Side-chain replacements in a minibinder against a fibrinogen C-terminal domain-containing protein

The target was a fibrinogen C-terminal domain-containing protein from Eumetazoa, possibly a single domain of it.

Target sequence: MKPSLSPSFLAYCDMVTNGGGWTIFQRRLDGSVDFYRGWHDYKQGFGNENGEYWLGLDRIHAMTSKGNFRLRIDLEDFEGNARYAEYDSFSVSDEADKYRLSIGKYSGTARDCLTSHNKMAFSTNDRDNDVYSKSCAVMYKGAWWYSSCHSSNLNGLYLRGNTSQYGTGVTWSCFKGLYYSLKISEMKIRPD

Starting binder sequence: MLTSKDFKSVLIKMAPKGSNIAEIYDVPASYFPKDGEEFTEEVVRKIIEKLYPKYKVIFILLIR

All structures and effects on binding described here were computed predictions, not measurements.

The first design made Y31→K + F32→W in a loop of the starting binder, which served as the reference until a design outranked it. Y31 had rested against target L5, while F32 had no consistent partner on the target. The design was predicted to bind worse and was set aside. It could not be placed on the target with confidence, so there were no new contacts to examine, and neither replacement could be blamed alone.

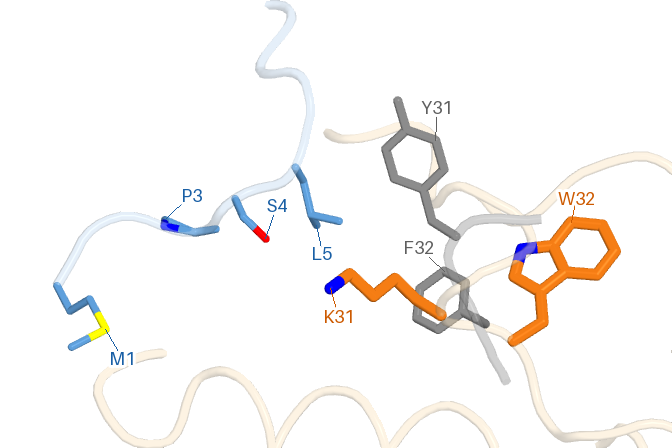
Y31→K + F32→W near target M1, P3, S4 and L5, with old side chains in gray, new ones in orange and target residues in blue. Here and below, any dashes link polar atoms that lie close in one sampled model; the text follows the consensus of the predictions, so the two can differ.

K13→Q changed the binder's first strand, where the lysine had lain against target C13 and T23 and hydrogen-bonded to T23 and the backbone of G21 and W22. Predicted affinity was far higher, and this design became the reference. Of those contacts, the glutamine kept only the hydrogen bond to target T23, while binder N20 traded a hydrogen bond to target Y12 for one to the backbone of target C13. The contacts alone did not explain the gain. Possibly the lysine paid more to shed water from its charge than its hydrogen bonds returned, a cost that a neutral amide would reduce.

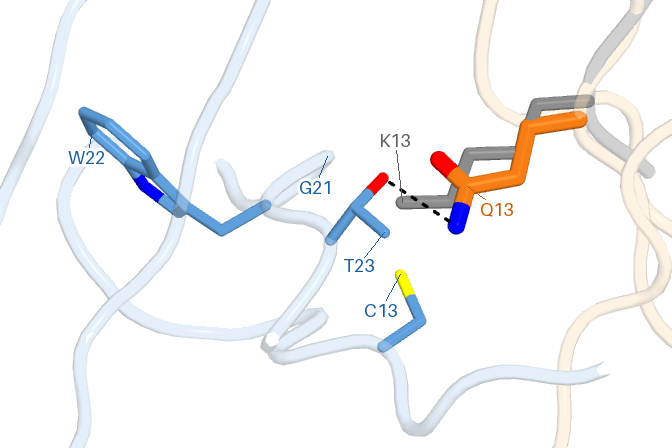
K13→Q beside target C13, G21, W22 and T23.

Y52→F removed the hydroxyl from a binder loop tyrosine that leaned on target L5. Predicted binding was about the same, and the reference stood. The phenylalanine only grazed target M1, which suggested that this ring's contact with target L5 contributed little.

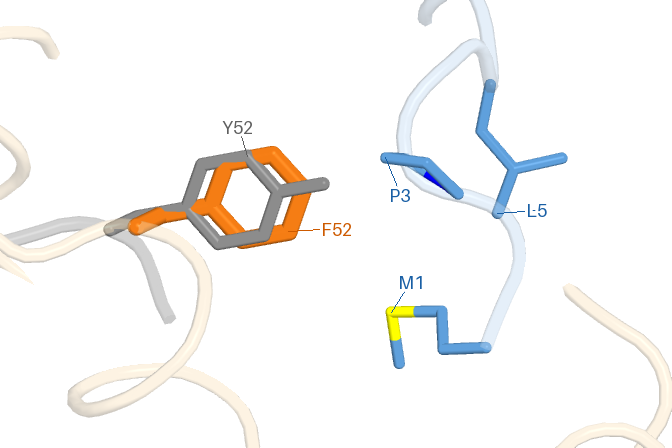
Y52→F near target M1, P3 and L5.

Y25→M + K56→M altered the binder's second and third strands. Y25 had covered target L5, S6 and P7, and K56 had touched target M15. The pair was far inferior by the score and was dropped. No reliable binding arrangement emerged. Loss of the tyrosine was a plausible cause, since an aromatic ring offers proline a flat face that methionine lacks, but the two replacements were not separated.

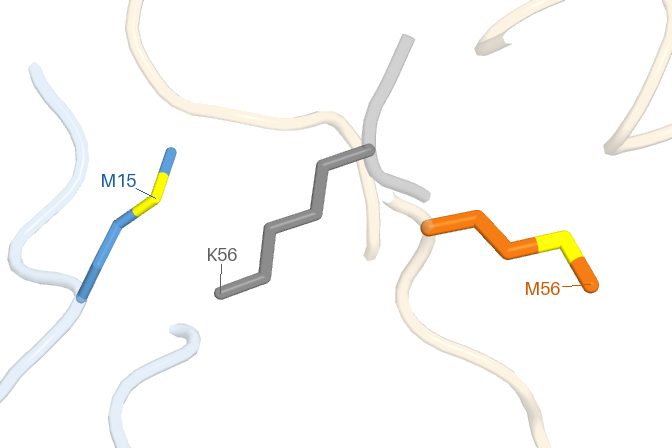
K56→M beside target M15, with the variant laid onto the earlier design's pose.

Y25→P changed only that tyrosine, the binder's partner for target L5, S6 and P7. This design was predicted to bind far worse, so Y25 stayed. Again the binder's placement was uncertain. Proline both removes the aromatic ring and lacks the backbone NH used in strand pairing, so the damage may have come from lost packing, a distorted strand or both.

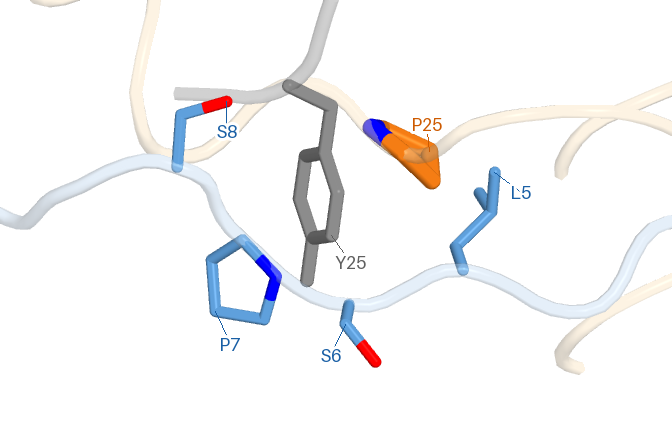
Y25→P beside target L5, S6, P7 and S8, with the variant overlaid on the earlier design's pose.

S19→T added a methyl group to a binder loop residue that only brushed target M15. Predicted affinity was essentially unchanged, and the serine was retained. Threonine made the same glancing contact, so the position probably lay too far out for one methyl to matter.

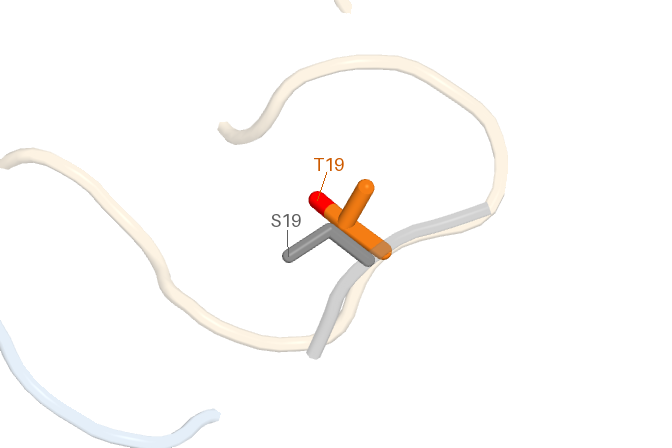
S19→T, with no target residue close enough to be drawn.

I63→V shortened a side chain on the binder's third strand that sat against target K66. The design was superior by the score and became the reference, now carrying Q13 and V63. Valine still met target K66, so the contacts gave no clear reason. Both residues branch at the beta carbon and suit a strand, and the smaller may simply have fitted more easily beside the lysine.

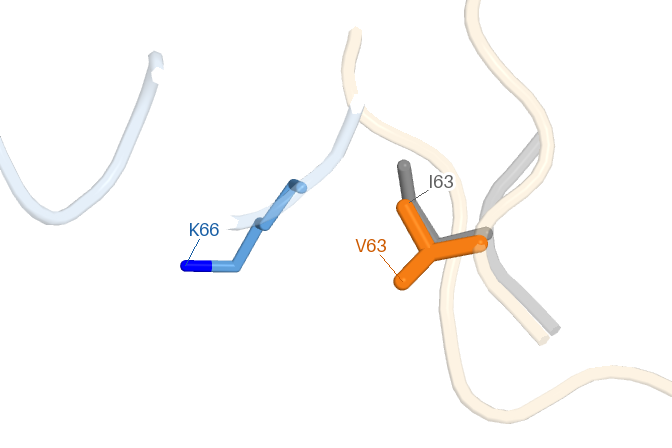
I63→V beside target K66.

Y52→F was then made in this new reference, where the tyrosine both touched target L5 and hydrogen-bonded to its backbone. The two designs were about level by the score, and the tyrosine stayed. The phenylalanine settled against target M1, and binder I21 gained contact with target N50. The hydroxyl's bond appeared dispensable, perhaps because water could satisfy that backbone equally well.

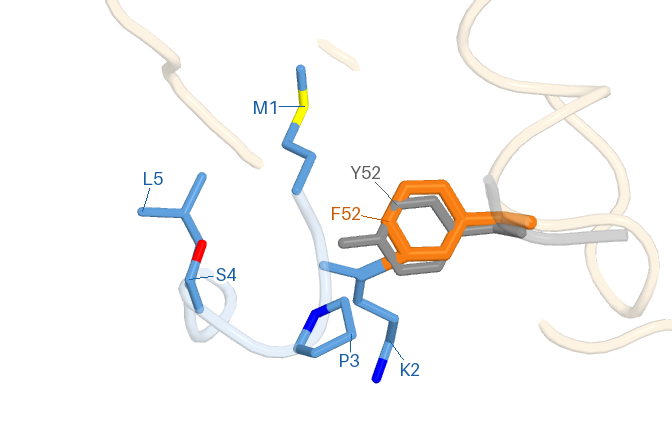
Y52→F alongside target M1, K2, P3, S4 and L5.

K56→I + L61→V placed two beta-branched residues on the binder's third strand. K56 had only skimmed target M15, while L61 had pressed on target F69. Predicted affinity hardly moved, and neither replacement was kept. I56 found no steady partner, V61 touched target P191 instead of F69, and binder L11 closed onto target F69. One nonpolar contact may have compensated for another.

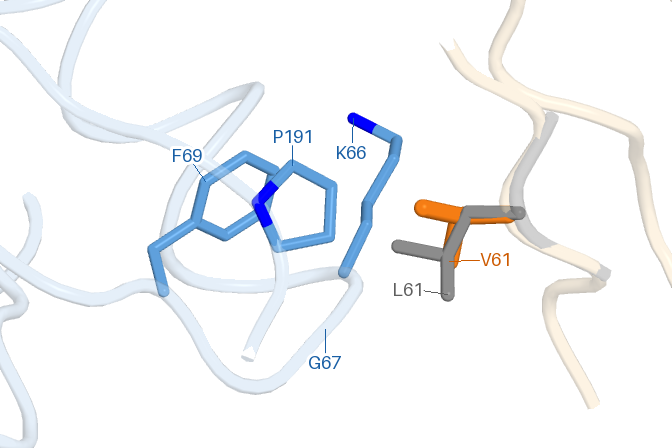
L61→V near target K66, G67, F69 and P191.

Y31→S + Y52→F changed two binder loop tyrosines. Y31 had lain on target P3 and L5, and Y52 had touched target L5 and bonded to its backbone. The design was predicted to bind about as well as the reference, which remained in place. S31 still reached target P3, and F52 met target K2 and L5. Binder I21 and K56 gained packing on target N50 and M15, respectively. A ring at binder position 31 thus seemed unnecessary, hinting that the earlier loss with Y31→K + F32→W arose from the lysine or the change at position 32.

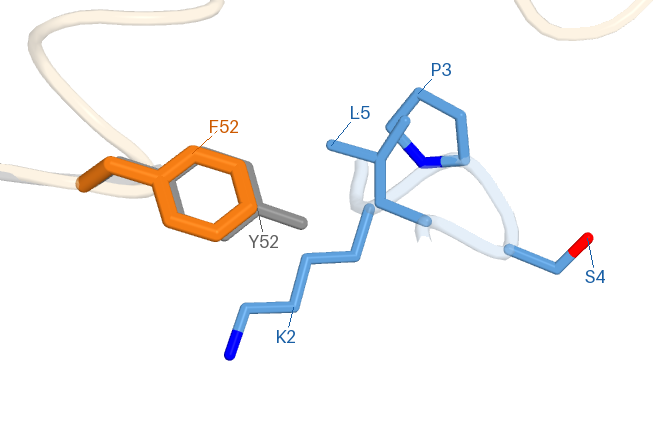
Y52→F beside target K2, P3, S4 and L5.

L11→W enlarged a residue on the binder's first strand that had only faint contact with target M63 and F69. Predicted affinity was far lower, and the leucine was retained. The tryptophan spread over target F9, A62, M63 and K66, while binder D26 stopped packing on target K66. Touching more of the target need not mean fitting it, and the bulky ring probably crowded this space and disturbed its neighbors.

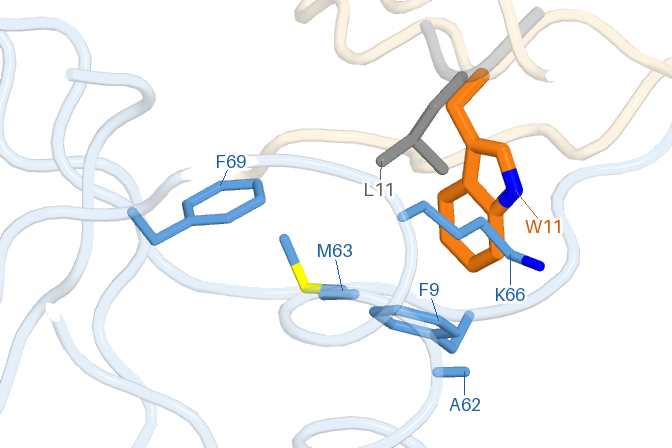
L11→W among target F9, A62, M63, K66 and F69.

N20→I put a nonpolar side chain in a binder loop. The asparagine had rested on target Y12 and hydrogen-bonded to the backbone of target C13 through both its own backbone and its side chain. The design was inferior by the score and was not kept. Isoleucine preserved the contact with target Y12 and the bond between backbones, but its side chain could not form a hydrogen bond. That loss was a likely cause, although contacts also shifted elsewhere, with binder I58 leaving target C13.

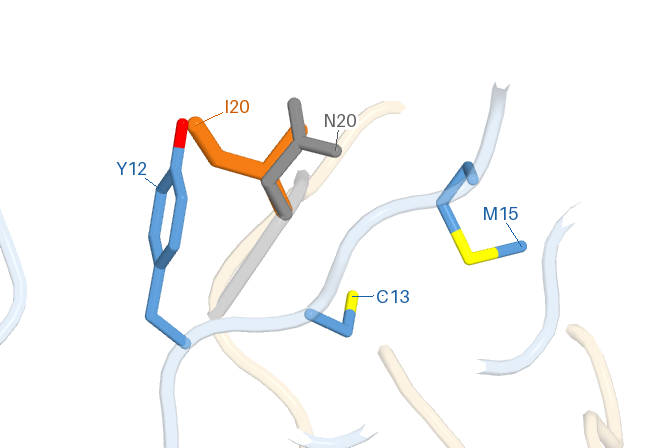
N20→I near target Y12, C13 and M15.

L11→I changed the shape, but not the size, of the binder leucine that grazed target M63 and F69. It was predicted to bind worse, leaving the reference unchanged. Like the tryptophan, isoleucine pressed on target K66, and binder D26 again lost its packing there. Bulk alone therefore could not account for both results, and the position seemed to prefer leucine's particular shape.

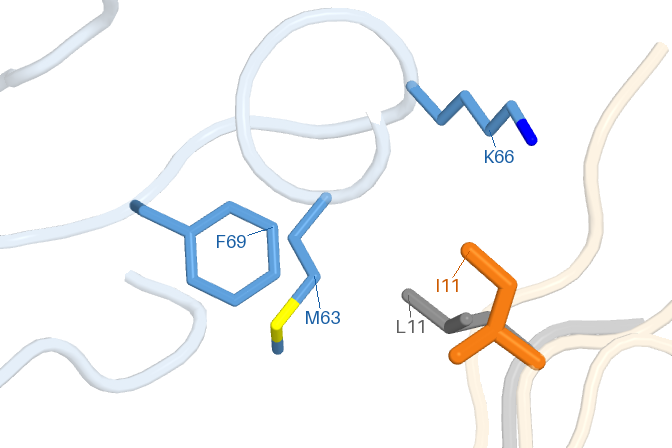
L11→I near target M63, K66 and F69.

F59→P + V63→A altered the binder's third strand, where F59 had nestled against target M63, F69 and P191 and V63 against target K66. Predicted affinity fell a long way, and the pair was discarded. P59 made no lasting contact, A63 scarcely reached target K66, and the binder shifted, its Y25 and V27 coming off target L5. Vacating the hydrophobic patch and putting proline in a strand were likely costs, though the alanine's share was unknown.

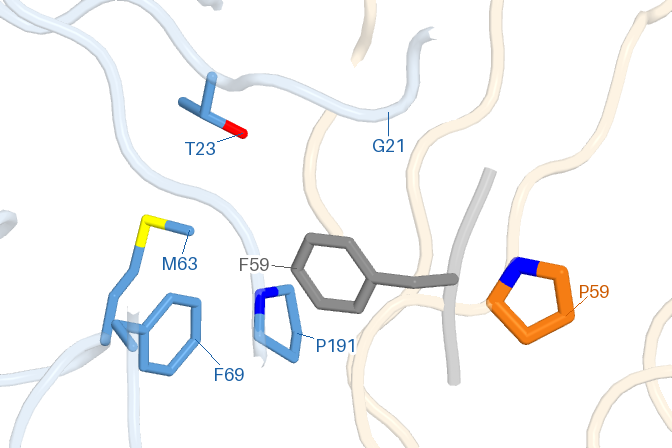
F59→P near target G21, T23, M63, F69 and P191.

D26→P + L51→P introduced prolines into the binder's second strand and its helix. D26 had lain against target K66 in a salt bridge, and L51 had touched target K2 and P3. By the score this design was far inferior, and it went no further. P26 touched target S6, the salt bridge to K66 was gone, and P51 had no stable partner. Binder I24 also lost its backbone hydrogen bond with target S8. Weakened strand pairing, the missing charge and a disturbed helix could each have contributed.

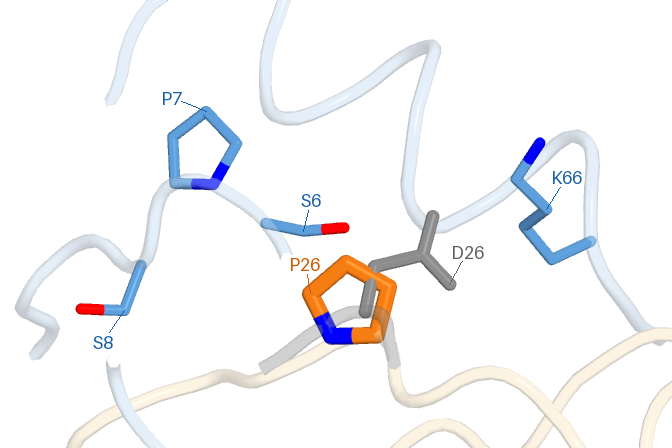
D26→P near target S6, P7, S8 and K66.

I21→A trimmed a side chain on the binder's second strand that lay across target L10 and E49. The design was predicted to bind far worse, so the isoleucine stayed. Alanine made only slight contact with target A11 and Y12, and binder I24 lost touch with target L10. A methyl group was probably too small to cover that leucine, and alanine also favors strands less than isoleucine does.

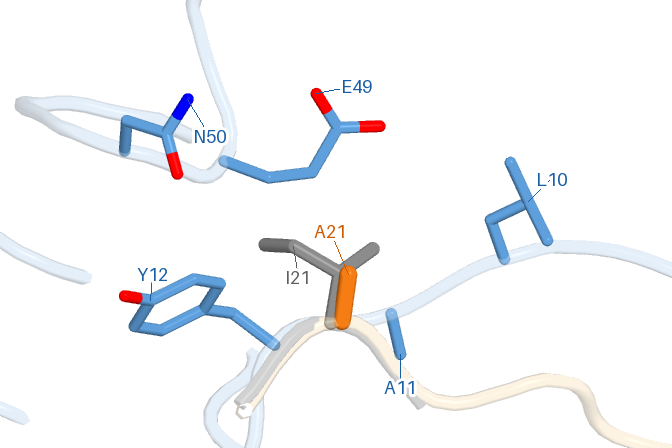
I21→A among target L10, A11, Y12, E49 and N50.

E23→D kept the charge but removed a methylene from a residue on the same binder strand, which had rested on target P7 and L10. Predicted affinity was lower, and the glutamate was retained. Aspartate kept both partners and even added a salt bridge to target K2, although binder I24 came away from target L10. The contacts did not clearly explain the decline, and aspartate's weaker preference for strands may have played a part.

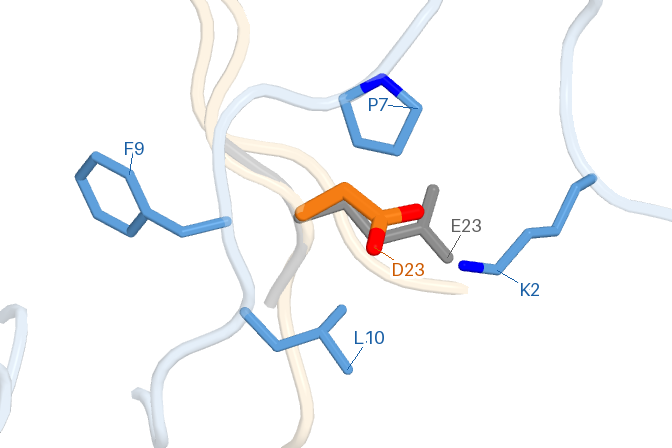
E23→D near target K2, P7, F9 and L10.

F59→W + L61→I changed two neighboring side chains on the binder's third strand. F59 had sat against target M63, F69 and P191, and L61 against target F69. The design was predicted to bind better and became the reference. W59 kept the phenylalanine's partners and added a hydrogen bond to the backbone of target G21, while I61 reached both target F69 and P191. Tryptophan's ring NH and fuller coverage of the patch could both have helped, but neither replacement was tested alone. Binder D26 kept its salt bridge but lost its packing on target K66, so that same loss was unlikely to explain the position 11 results by itself.

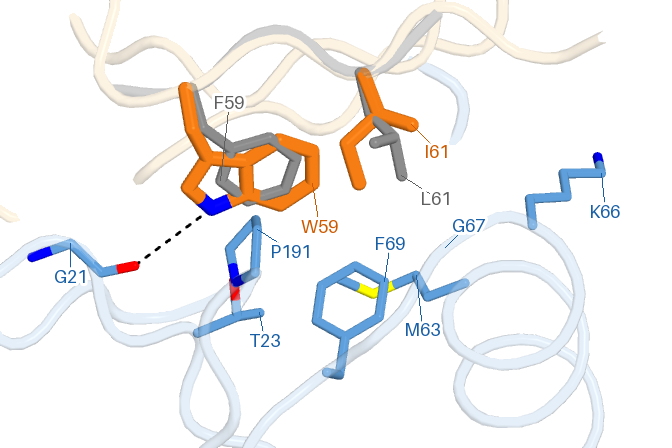
F59→W + L61→I among target G21, T23, M63, K66, G67, F69 and P191.

This design, carrying K13→Q + F59→W + L61→I + I63→V, ranked best overall. Its interface was modelled with confidence, and its predicted affinity was far higher than that of the starting binder.

Final binder sequence: MLTSKDFKSVLIQMAPKGSNIAEIYDVPASYFPKDGEEFTEEVVRKIIEKLYPKYKVIWIILVR

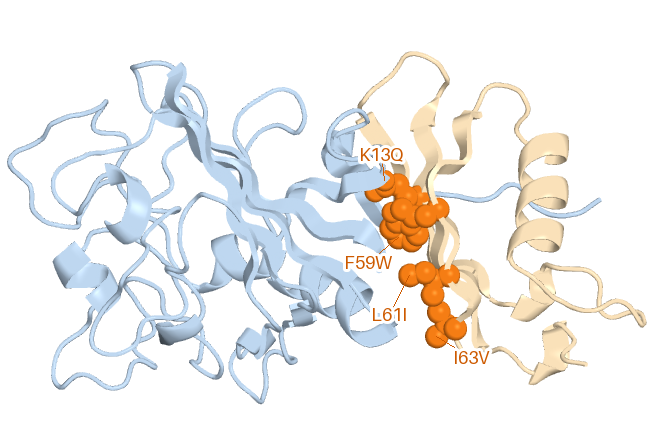
The whole final complex, with the target in pale blue, the binder in pale orange and side chains that differ from the start as orange spheres.

The predictions favored a binder whose second strand paired with the target backbone, through A22 to target A11 and I24 to target S8 and F9. Along that strand they favored a substantial hydrophobic residue at position 21 over target L10, glutamate rather than aspartate at 23, and tyrosine at 25 against target L5, S6 and P7. The best design also kept the salt bridge from D26 to target K66. Neutral amides were preferred at binder positions 13 and 20, where they hydrogen-bonded to target T23 and the backbone of target C13.

On the binder's third strand, the predictions favored tryptophan at 59 together with isoleucine at 61 over the hydrophobic patch of target M63, F69 and P191, and a compact valine at 63 beside target K66. Binder positions 19, 31, 52 and 56 tolerated some replacements without predicted gain. The choices to avoid were lysine at 13, a tiny side chain at 21, and tryptophan or isoleucine in place of L11, and every design that put proline into a contacting strand was predicted to bind far worse.